# A nanobody at the hydrophobic patch of a nucleotidyl transferase

A phenylalanine projects from a helix of the target, a bacterial polymerase nucleotidyl transferase domain-containing protein. With its nonpolar neighbours it forms a hydrophobic patch bordered by acidic side chains. The binder is a 125-residue nanobody that meets this surface with its framework and its CDR loops.

Target sequence: MSKKEIEKILRRNKAILKKYKVSKVGIFGSFATGKTKKKSDVDLLVEFEDVIDLFDFVHLTDEIQKVLKVKVDLSTPDAIKPYIKPMILREVEWIEGL

Starting nanobody: QVQLVESGGGSVQAGGSLRLSCAASGNNVNLYSMGWFRQGPGKEREGVASIRLSSGSTYYTDSVKGRFTISQDNAKNTIYLQMNSLKPEDTAMYFCAGLFVQRSPSGGYTVQFYWGRGTQVTVSS

Predicted complex (target, then binder):
């Protein structure tokens, strides 16, 4: 599965992102760089419009995994370790119009 | 940064009780909320109970209401799950989870999510 395919699926499923008040979503890691392996997780960077509850964060992850049919790792910019954060922010591809 | 360590799992007969504990340690132990998830054999993972640490507000999934109680000890950065009237269907790996919430510089919100390793609860009939 390619980066363009991931983006296409997320665009078709905007309702999930709106349900959980996601304001930004971007692809980083192996799918952004094209260095995917057979069991590569999809690394997504997200931000929210509002405070999200513990259960809703897990439900969001689960719903995205269901539509992508691969394991998903949701991160936020502030959860990234400082020493790798600049590299990740340079490589992330934010999905416009979501 | 935050480590969550569960304890208190074990085997018990139906109708019995267990108390799970989850201690948070490390940097940023001022979590917004903590809670419990479980995954039974051949089942999807489900939320069980959660607590907002500043307000004490609690939530329970329907199948455990009236039987399970979540509580906190903020001095120890620990939450508990008191499980009473246990049923075989409560058999699962129980995971502690924690959520740290920050305002983003862009005006939104970001989060850091933490899982524990899990503790097994087995309820025999």
């Amino acid at each position: 599965m390619s980066k363009k395919e991931i983006e296409k699926i997320l665009r078709r499923n905007k309702a999930i992102l709106k349900k959980y008040k996601v304001s930004k979503v971007g692809i980083f890691g192996s799918f952004a760089t094209g260095k995917t392996k057979k069991k590569s997780d999809v690394d997504l960077l997200v931000e929210f419009e509002d405070v999200i509850d513990l259960f809703d964060f897990v439900h969001l992850t689960d719903e995205i995994q269901k539509v992508l049919k691969v394991k998903v790792d949701l991160s936020t910019p502030d959860a990234i370790k400082p020493y790798i954060k600049p590299m990740i922010l340079r490589e992330v591809e934010w999905i416009e119009g979501l | 940064q935050v480590q969550l360590v569960e304890s208190g799992g074990g085997s018990v007969q139906a109708g019995g009780s267990l108390r799970l504990s989850c201690a948070a340690s490390g940097n940023n132990v001022n979590l917004y909320s903590m809670g419990w998830f479980r995954q039974g054999p051949g089942k999807e993972r489900e939320g069980v109970a959660s607590i907002r640490l500043s307000s004490g507000s609690t939530y329970y999934t329907d199948s455990v209401k009236g039987r399970f109680t979540i509580s906190q000890d903020n001095a120890k950065n620990t939450i508990y799950l008191q499980m009473n009237s246990l049923k075989p269907e409560d058999t699962a790996m129980y995971f502690c989870a924690g959520l740290f919430v920050q305002r983003s510089p862009s005006g939104g919100y970001t989060v850091q999510f933490y899982w524990g390793r899990g503790t097994q609860v087995t309820v025999s009939s």

All structures and binding effects here are computed, and none has been tested by experiment. Numbering is sequential along each chain and follows no antibody scheme. Each candidate is an edited copy of the parent, the best nanobody so far.

## The CDR loops around the helical patch

The first candidate is p.Ser33Met/p.Val101Phe/p.Tyr109Lys. In the parent, Ser33 grazes target Asp53 and Leu54, Val101 rests on target Val51, and Tyr109 lies along target Glu49, Asp50 and Val51, pairing backbones with target Phe48. Predicted binding is greatly diminished by these edits. No reliable pose emerges, so contacts cannot show which is responsible.

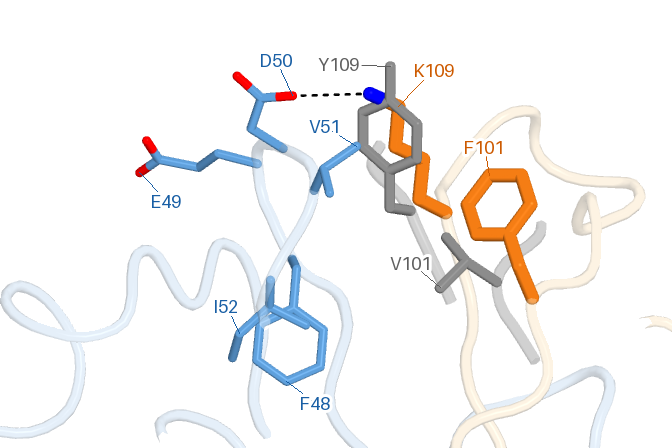
Edits p.Tyr109Lys and p.Val101Phe beside target Phe48 through Ile52, with old side chains gray, new ones orange and target residues blue. Only one of the repeated predictions is pictured each time, with dashes for its possible hydrogen bonds; only those that persist from model to model count as bonds in the text.

In p.Arg52Lys/p.Gly98Phe/p.Phe113Trp, the outgoing Arg52 and Gly98 brush target Asp53 and Leu54 respectively, while binder Phe113 sits against target Leu54, Phe57 and Val58. The binder is now expected to bind far less readily. Its placement is uncertain, though the added aromatic bulk may crowd the helix.

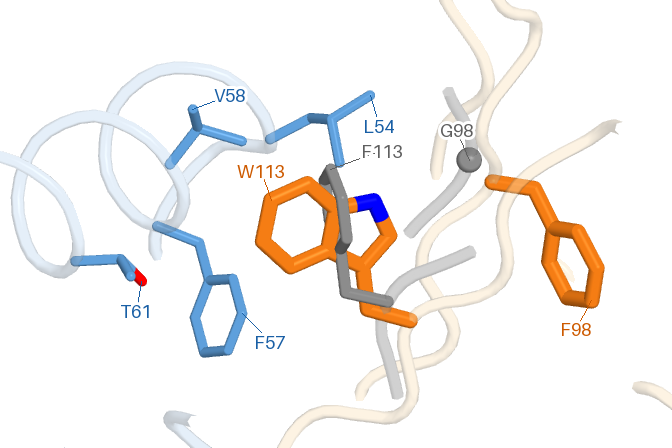
Edits p.Phe113Trp and p.Gly98Phe near target Leu54, Phe57, Val58 and Thr61.

Next comes p.Thr110Ser/p.Val111Thr. Binder Thr110 touches target Glu47, Thr76 and Asp78, hydrogen-bonding to the last. Binder Val111 contacts target Phe48 and Phe57, and its backbone bonds to target Thr76. Modelled affinity stands far below the parent's, with no dependable pose. A hydroxyl among aromatic rings could be costly, but neither edit is tested alone.

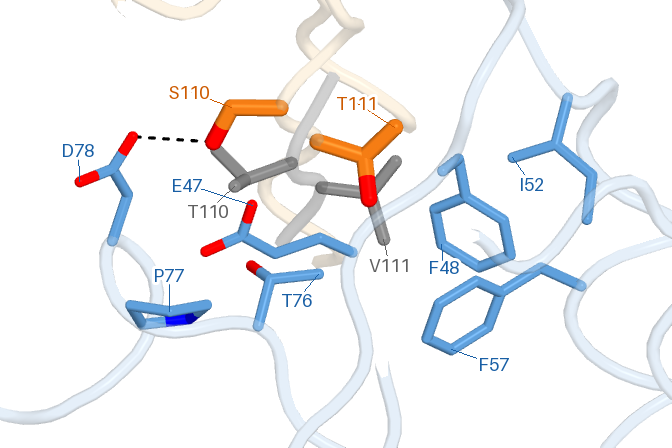
Edits p.Val111Thr and p.Thr110Ser among target Glu47, Phe48, Phe57, Thr76 and Asp78.

The pair p.Ser33Trp/p.Gly35Leu enlarges two CDR1 residues that only skim target Leu54 and, for the serine, Asp53. Incorporating it is predicted to reduce affinity sharply. The complex has no clear arrangement, perhaps because the new side chains compete for limited room.

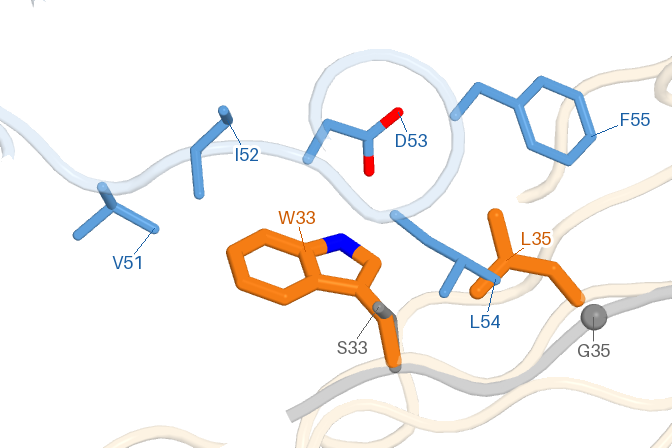
Edits p.Ser33Trp and p.Gly35Leu, laid onto the parent's pose, beside target Val51 through Phe55.

With p.Tyr32Val/p.Gly35Ser/p.Tyr59Ile, the binder exchanges tyrosines that lean on target Val51 and Phe55 respectively, plus the glycine near target Leu54. In the prediction, this leaves it binding far less tightly. Lost aromatic surface is a possible cause, but there is no trustworthy pose to confirm it.

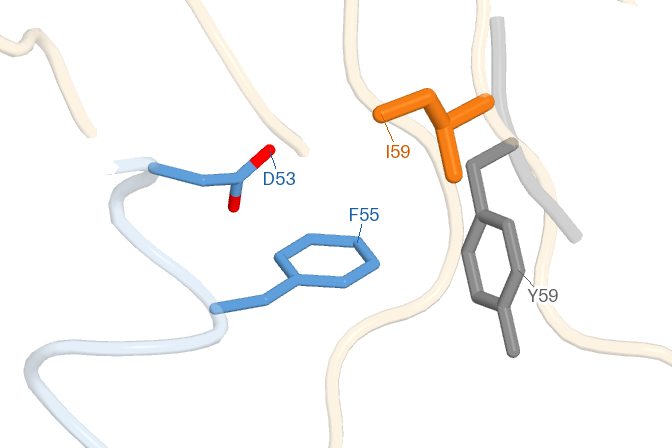
Edit p.Tyr59Ile beside target Asp53 and Phe55.

## CDR3 between helix and strand

Candidate p.Leu99Gly/p.Tyr109Ala/p.Phe113Thr trims CDR3. The leucine covers target Ile52 through Leu54, the tyrosine follows target Phe48 through Val51, and the phenylalanine meets the helix. Computed binding is greatly diminished, and the binder cannot be placed with confidence. So much nonpolar surface is plausibly too much to remove at once.

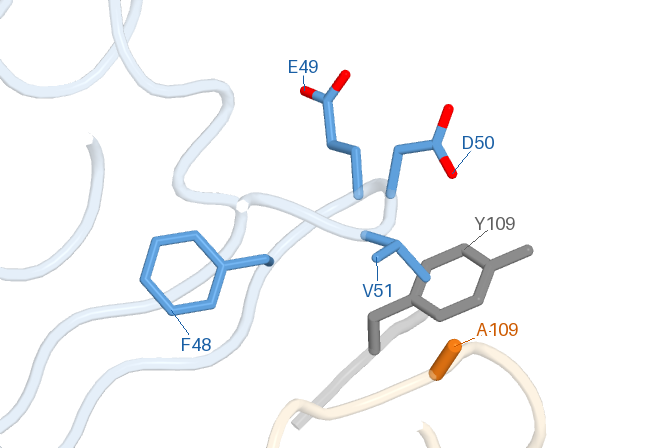
Edit p.Tyr109Ala beside target Phe48 through Val51.

In p.Tyr109Phe/p.Val111Ile, that same tyrosine loses its hydroxyl, and the valine against target Phe48 and Phe57 gains a carbon. The binder is now predicted to bind less readily. Its Ile111 reaches target Ile52, but its Leu99 loses that contact. The backbone pairing with target Phe48 also disappears, as does the bond from binder Ser106 to target Glu47, suggesting that the loop has shifted.

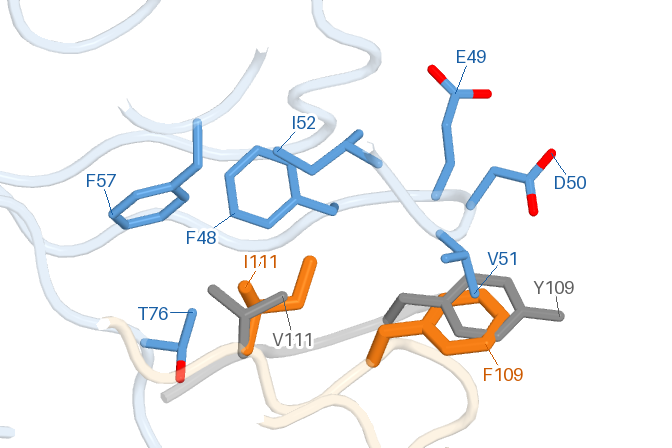
Edits p.Tyr109Phe and p.Val111Ile with target Phe48 through Ile52, Phe57 and Thr76.

Candidate p.Gln102His/p.Val111Asn alters a glutamine lying against target Asp78 and, again, the valine at target Phe48 and Phe57. Predicted affinity is diminished versus the parent. No pose is convincing, although a polar amide would seem poorly suited to those rings.

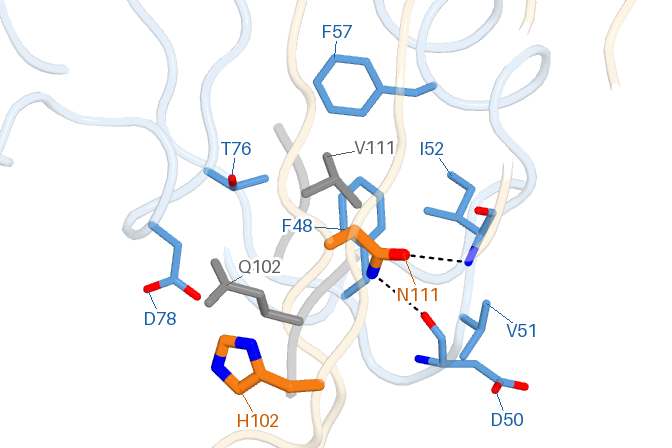
Edits p.Val111Asn and p.Gln102His near target Phe48, Ile52, Phe57 and Asp78.

The set p.Val111Ala/p.Gln112Lys/p.Phe113Ala rewrites consecutive residues. The valine meets target Phe48, Phe57 and Thr76, and the phenylalanine meets target Leu54, Phe57 and Val58. Between them, the glutamine touches target Asp78 and Ala79, bonding to the former's backbone. Incorporating the set is predicted to boost affinity greatly, and this candidate becomes the parent.

Both alanines touch target Phe57, while binder Lys112 forms a salt bridge with target Asp73 and lies against target Ser75 and Ala79. Binder Gln102 gains a bond to the backbone of target Asp78, a residue that binder Thr110 releases. Smaller side chains may let the loop settle where the charges can pair, but the credit belongs to the whole set.

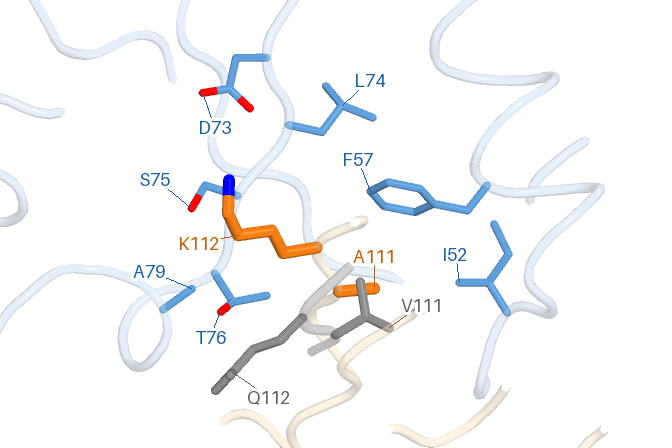
Edits p.Val111Ala and p.Gln112Lys among target Phe57, Asp73, Ser75 and Ala79.

On this parent, p.Gln102Glu/p.Ala111Pro replaces the glutamine bonded to target Asp78 and an alanine on target Phe57. The pair is expected to leave the nanobody binding far less tightly. The proline adds contacts with target Phe48, Ile52 and Thr76, but the glutamate puts a negative charge beside target Asp78. Repulsion is a likely cost, and proline's constrained backbone may be another.

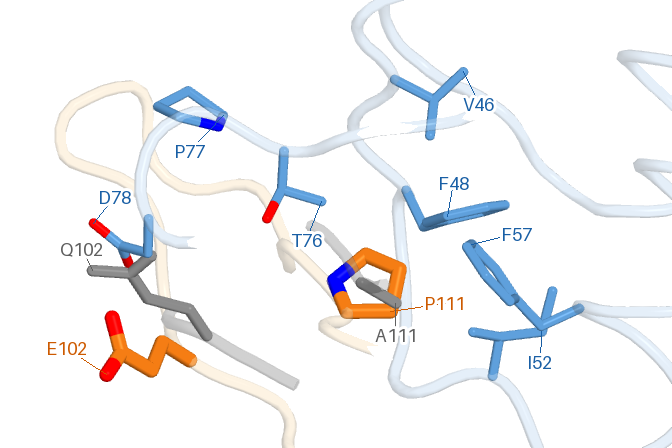
Edits p.Ala111Pro and p.Gln102Glu near target Phe48, Ile52, Phe57, Thr76 and Asp78.

Here p.Ser33Ala/p.Thr110Phe is examined. The serine grazes target Leu54, and the threonine contacts target Glu47, Thr76 and Pro77. Predicted binding is enhanced, and both edits are carried forward.

Binder Phe110 keeps those partners and extends to target Val46 and Trp94. Binder Phe100 and Gln102 also settle against target Thr76, with the glutamine reaching target Pro77 too. Since binder Ala33 still makes only glancing contact, the ring's wider nonpolar coverage is the likelier explanation, though it is not isolated.

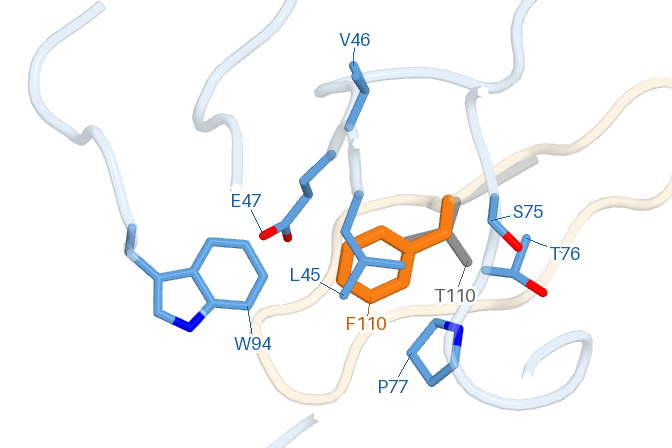
Edit p.Thr110Phe among target Val46, Glu47, Thr76, Pro77 and Trp94.

## The target loops flanking CDR3

Candidate p.Phe100Leu/p.Tyr109Arg/p.Lys112Ile changes the phenylalanine on target Thr76 and Asp78, the tyrosine on target Asp50 and Val51, and the lysine paired with target Asp73. As modelled, the nanobody now binds far less readily. The arginine preserves the tyrosine's contacts, but the leucine moves to target Pro82 and the isoleucine to target Tyr83 and Ile84. Losing the salt bridge, along with the hold of binder Gln102 on target Thr76 and Pro77, probably contributes.

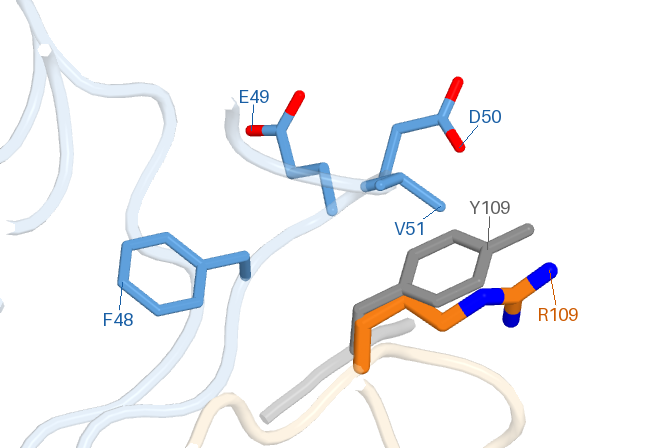
Edit p.Tyr109Arg beside target Phe48 through Val51.

The pair p.Tyr109Phe/p.Lys112Leu revisits the tyrosine at target Asp50 and Val51 and the lysine at target Asp73. Computed affinity falls below the parent's. Binder Phe109 keeps the backbone pairing this time, so the hydroxyl is not required for it. Binder Leu112 touches target Ser75 and Thr76 but cannot form a salt bridge, and binder Phe100 and Gln102 leave target Thr76. The lysine's removal seems the larger cost.

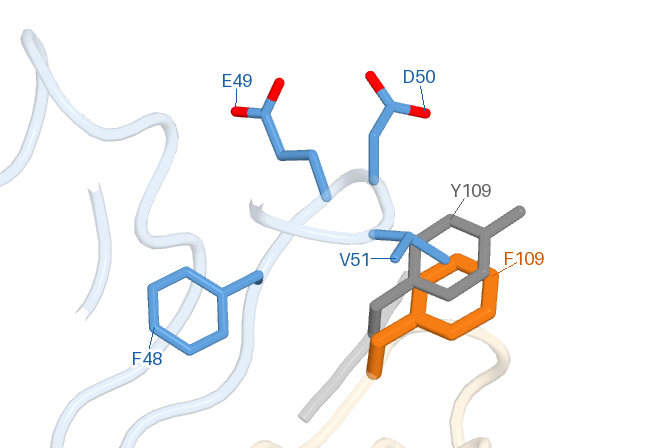
Edit p.Tyr109Phe beside target Phe48 through Val51.

In p.Phe100Trp/p.Tyr114Val, the old phenylalanine rests on target Thr76 and Asp78, while the tyrosine just reaches target Ala79. Incorporating both edits is expected to reduce affinity. The tryptophan lies on target Lys81 and Pro82, and the valine finds no lasting partner. Binder Gln102 trades target Thr76 and Pro77 for Ile84, apparently a less favorable seating of the loop.

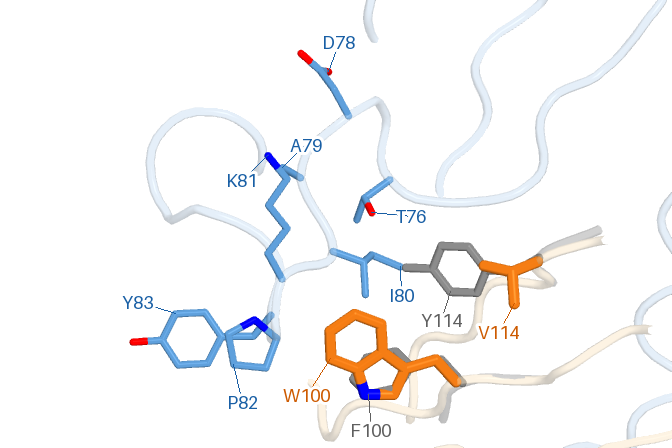
Edits p.Phe100Trp and p.Tyr114Val near target Thr76 and Asp78 through Tyr83.

Candidate p.Ser104Met/p.Tyr109Arg replaces a serine hydrogen-bonded to target Glu47 and the tyrosine on target Asp50 and Val51. The prediction leaves it binding about as tightly as the parent, which is kept. The methionine finds target Pro77, and the arginine retains target Val51 and the backbone pairing. Binder Ser106 lets go of target Glu47, and binder Val101 of target Val51. Either the lost contacts matter little or the new packing offsets them.

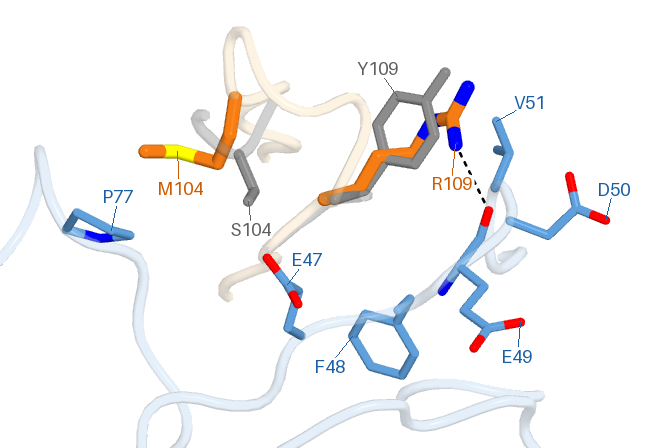
Edits p.Tyr109Arg and p.Ser104Met with target Glu47 through Val51 and Pro77.

Next is p.Ser50Ala/p.Tyr109His/p.Lys112Leu. The serine touches target Phe55, the tyrosine covers target Asp50 and Val51, and the lysine pairs with target Asp73. Modelled binding is diminished. The alanine keeps the serine's contact, and the histidine keeps target Val51 and the backbone pairing. The leucine touches only target Ser75, and binder Phe100 and Gln102 again release target Thr76, which points to the missing lysine.

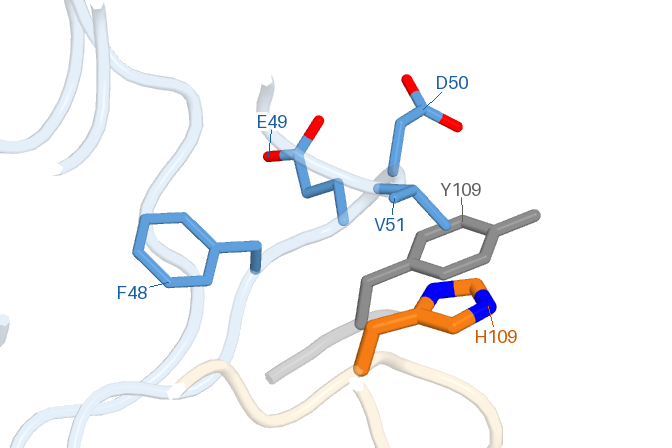
Edit p.Tyr109His beside target Phe48 through Val51.

## The surface around target Ile52 and Leu54

The pair p.Tyr32Trp/p.Gly35Tyr enlarges the tyrosine on target Val51 and the glycine that skims target Leu54. The binder is now predicted to bind less readily. The tryptophan keeps target Val51, while the new tyrosine spreads over target Asp53, Leu54 and Phe55, hydrogen-bonding to the aspartate and the leucine's backbone. However, binder Ala97 and Leu99 lose target Leu54, and the latter also loses target Ile52. The new contacts seem to displace more useful ones.

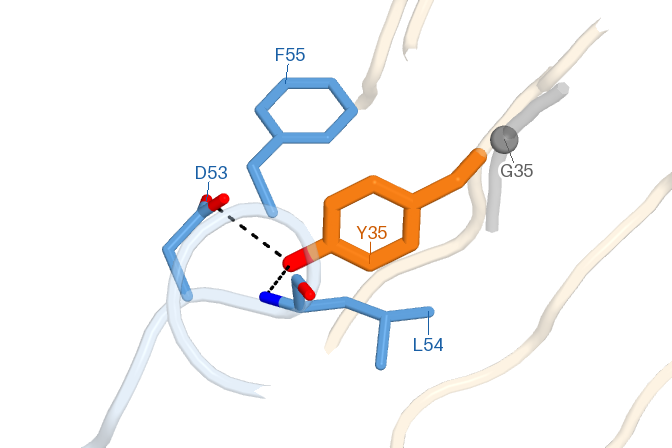
Edit p.Gly35Tyr against target Asp53, Leu54 and Phe55.

Candidate p.Leu99Ser/p.Gln102Thr/p.Ala111Val changes the leucine on target Ile52, Leu54 and Phe57, the glutamine bonded to target Thr76 and Asp78, and an alanine on target Phe57. Expected affinity is lower than the parent's. The valine adds target Phe48 and Ile52, but the serine merely brushes target Leu54 and the threonine only grazes target Ile84. The extra packing probably cannot repay the lost hydrophobic cover and hydrogen bonds.

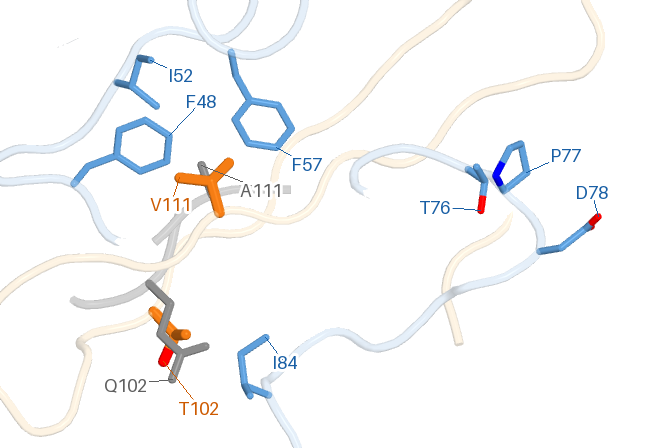
Edits p.Ala111Val and p.Gln102Thr near target Phe48, Ile52, Phe57, Asp78 and Ile84.

## The interface as a whole

The best design carries p.Ser33Ala/p.Thr110Phe/p.Val111Ala/p.Gln112Lys/p.Phe113Ala. It has a confidently modelled interface and is predicted to bind far better than the starting nanobody.

Final sequence: QVQLVESGGGSVQAGGSLRLSCAASGNNVNLYAMGWFRQGPGKEREGVASIRLSSGSTYYTDSVKGRFTISQDNAKNTIYLQMNSLKPEDTAMYFCAGLFVQRSPSGGYFAKAYWGRGTQVTVSS

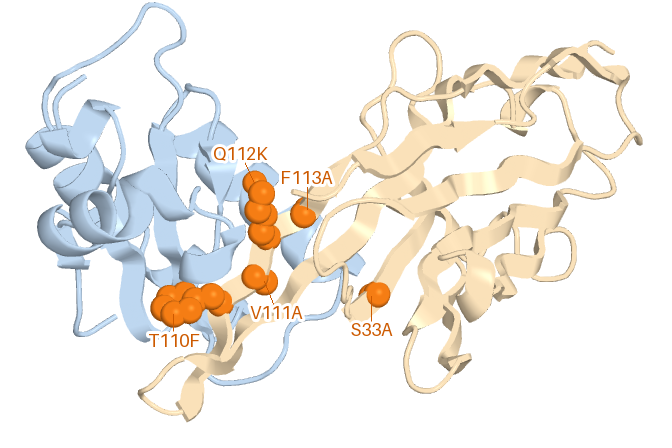
The whole final complex, with the target pale blue, the binder pale orange and side chains that differ from the start as orange spheres.

The predictions favor nonpolar side chains sized to fit the helical patch. Binder Phe37 and Leu99 cover the surface around target Leu54, while small alanines at binder positions 111 and 113 meet target Phe57. An aromatic ring is favored at binder position 110, where it can reach target Val46 and Trp94.

At the acidic border, the predictions favor a positive charge at binder position 112, facing target Asp73, and a neutral glutamine at 102, bonding to target Thr76 and Asp78. Binder position 109 pairs its backbone with target Phe48 and can do so with several different side chains.

The changes to avoid appear to be a negative charge beside target Asp78, a nonpolar replacement for binder Lys112, polar side chains at binder positions 99 and 111, and bulk at binder position 35. All these preferences are inferred from combined edits. Across them, the predictions tend to favor a new contact when the rest of CDR3 stays seated around it.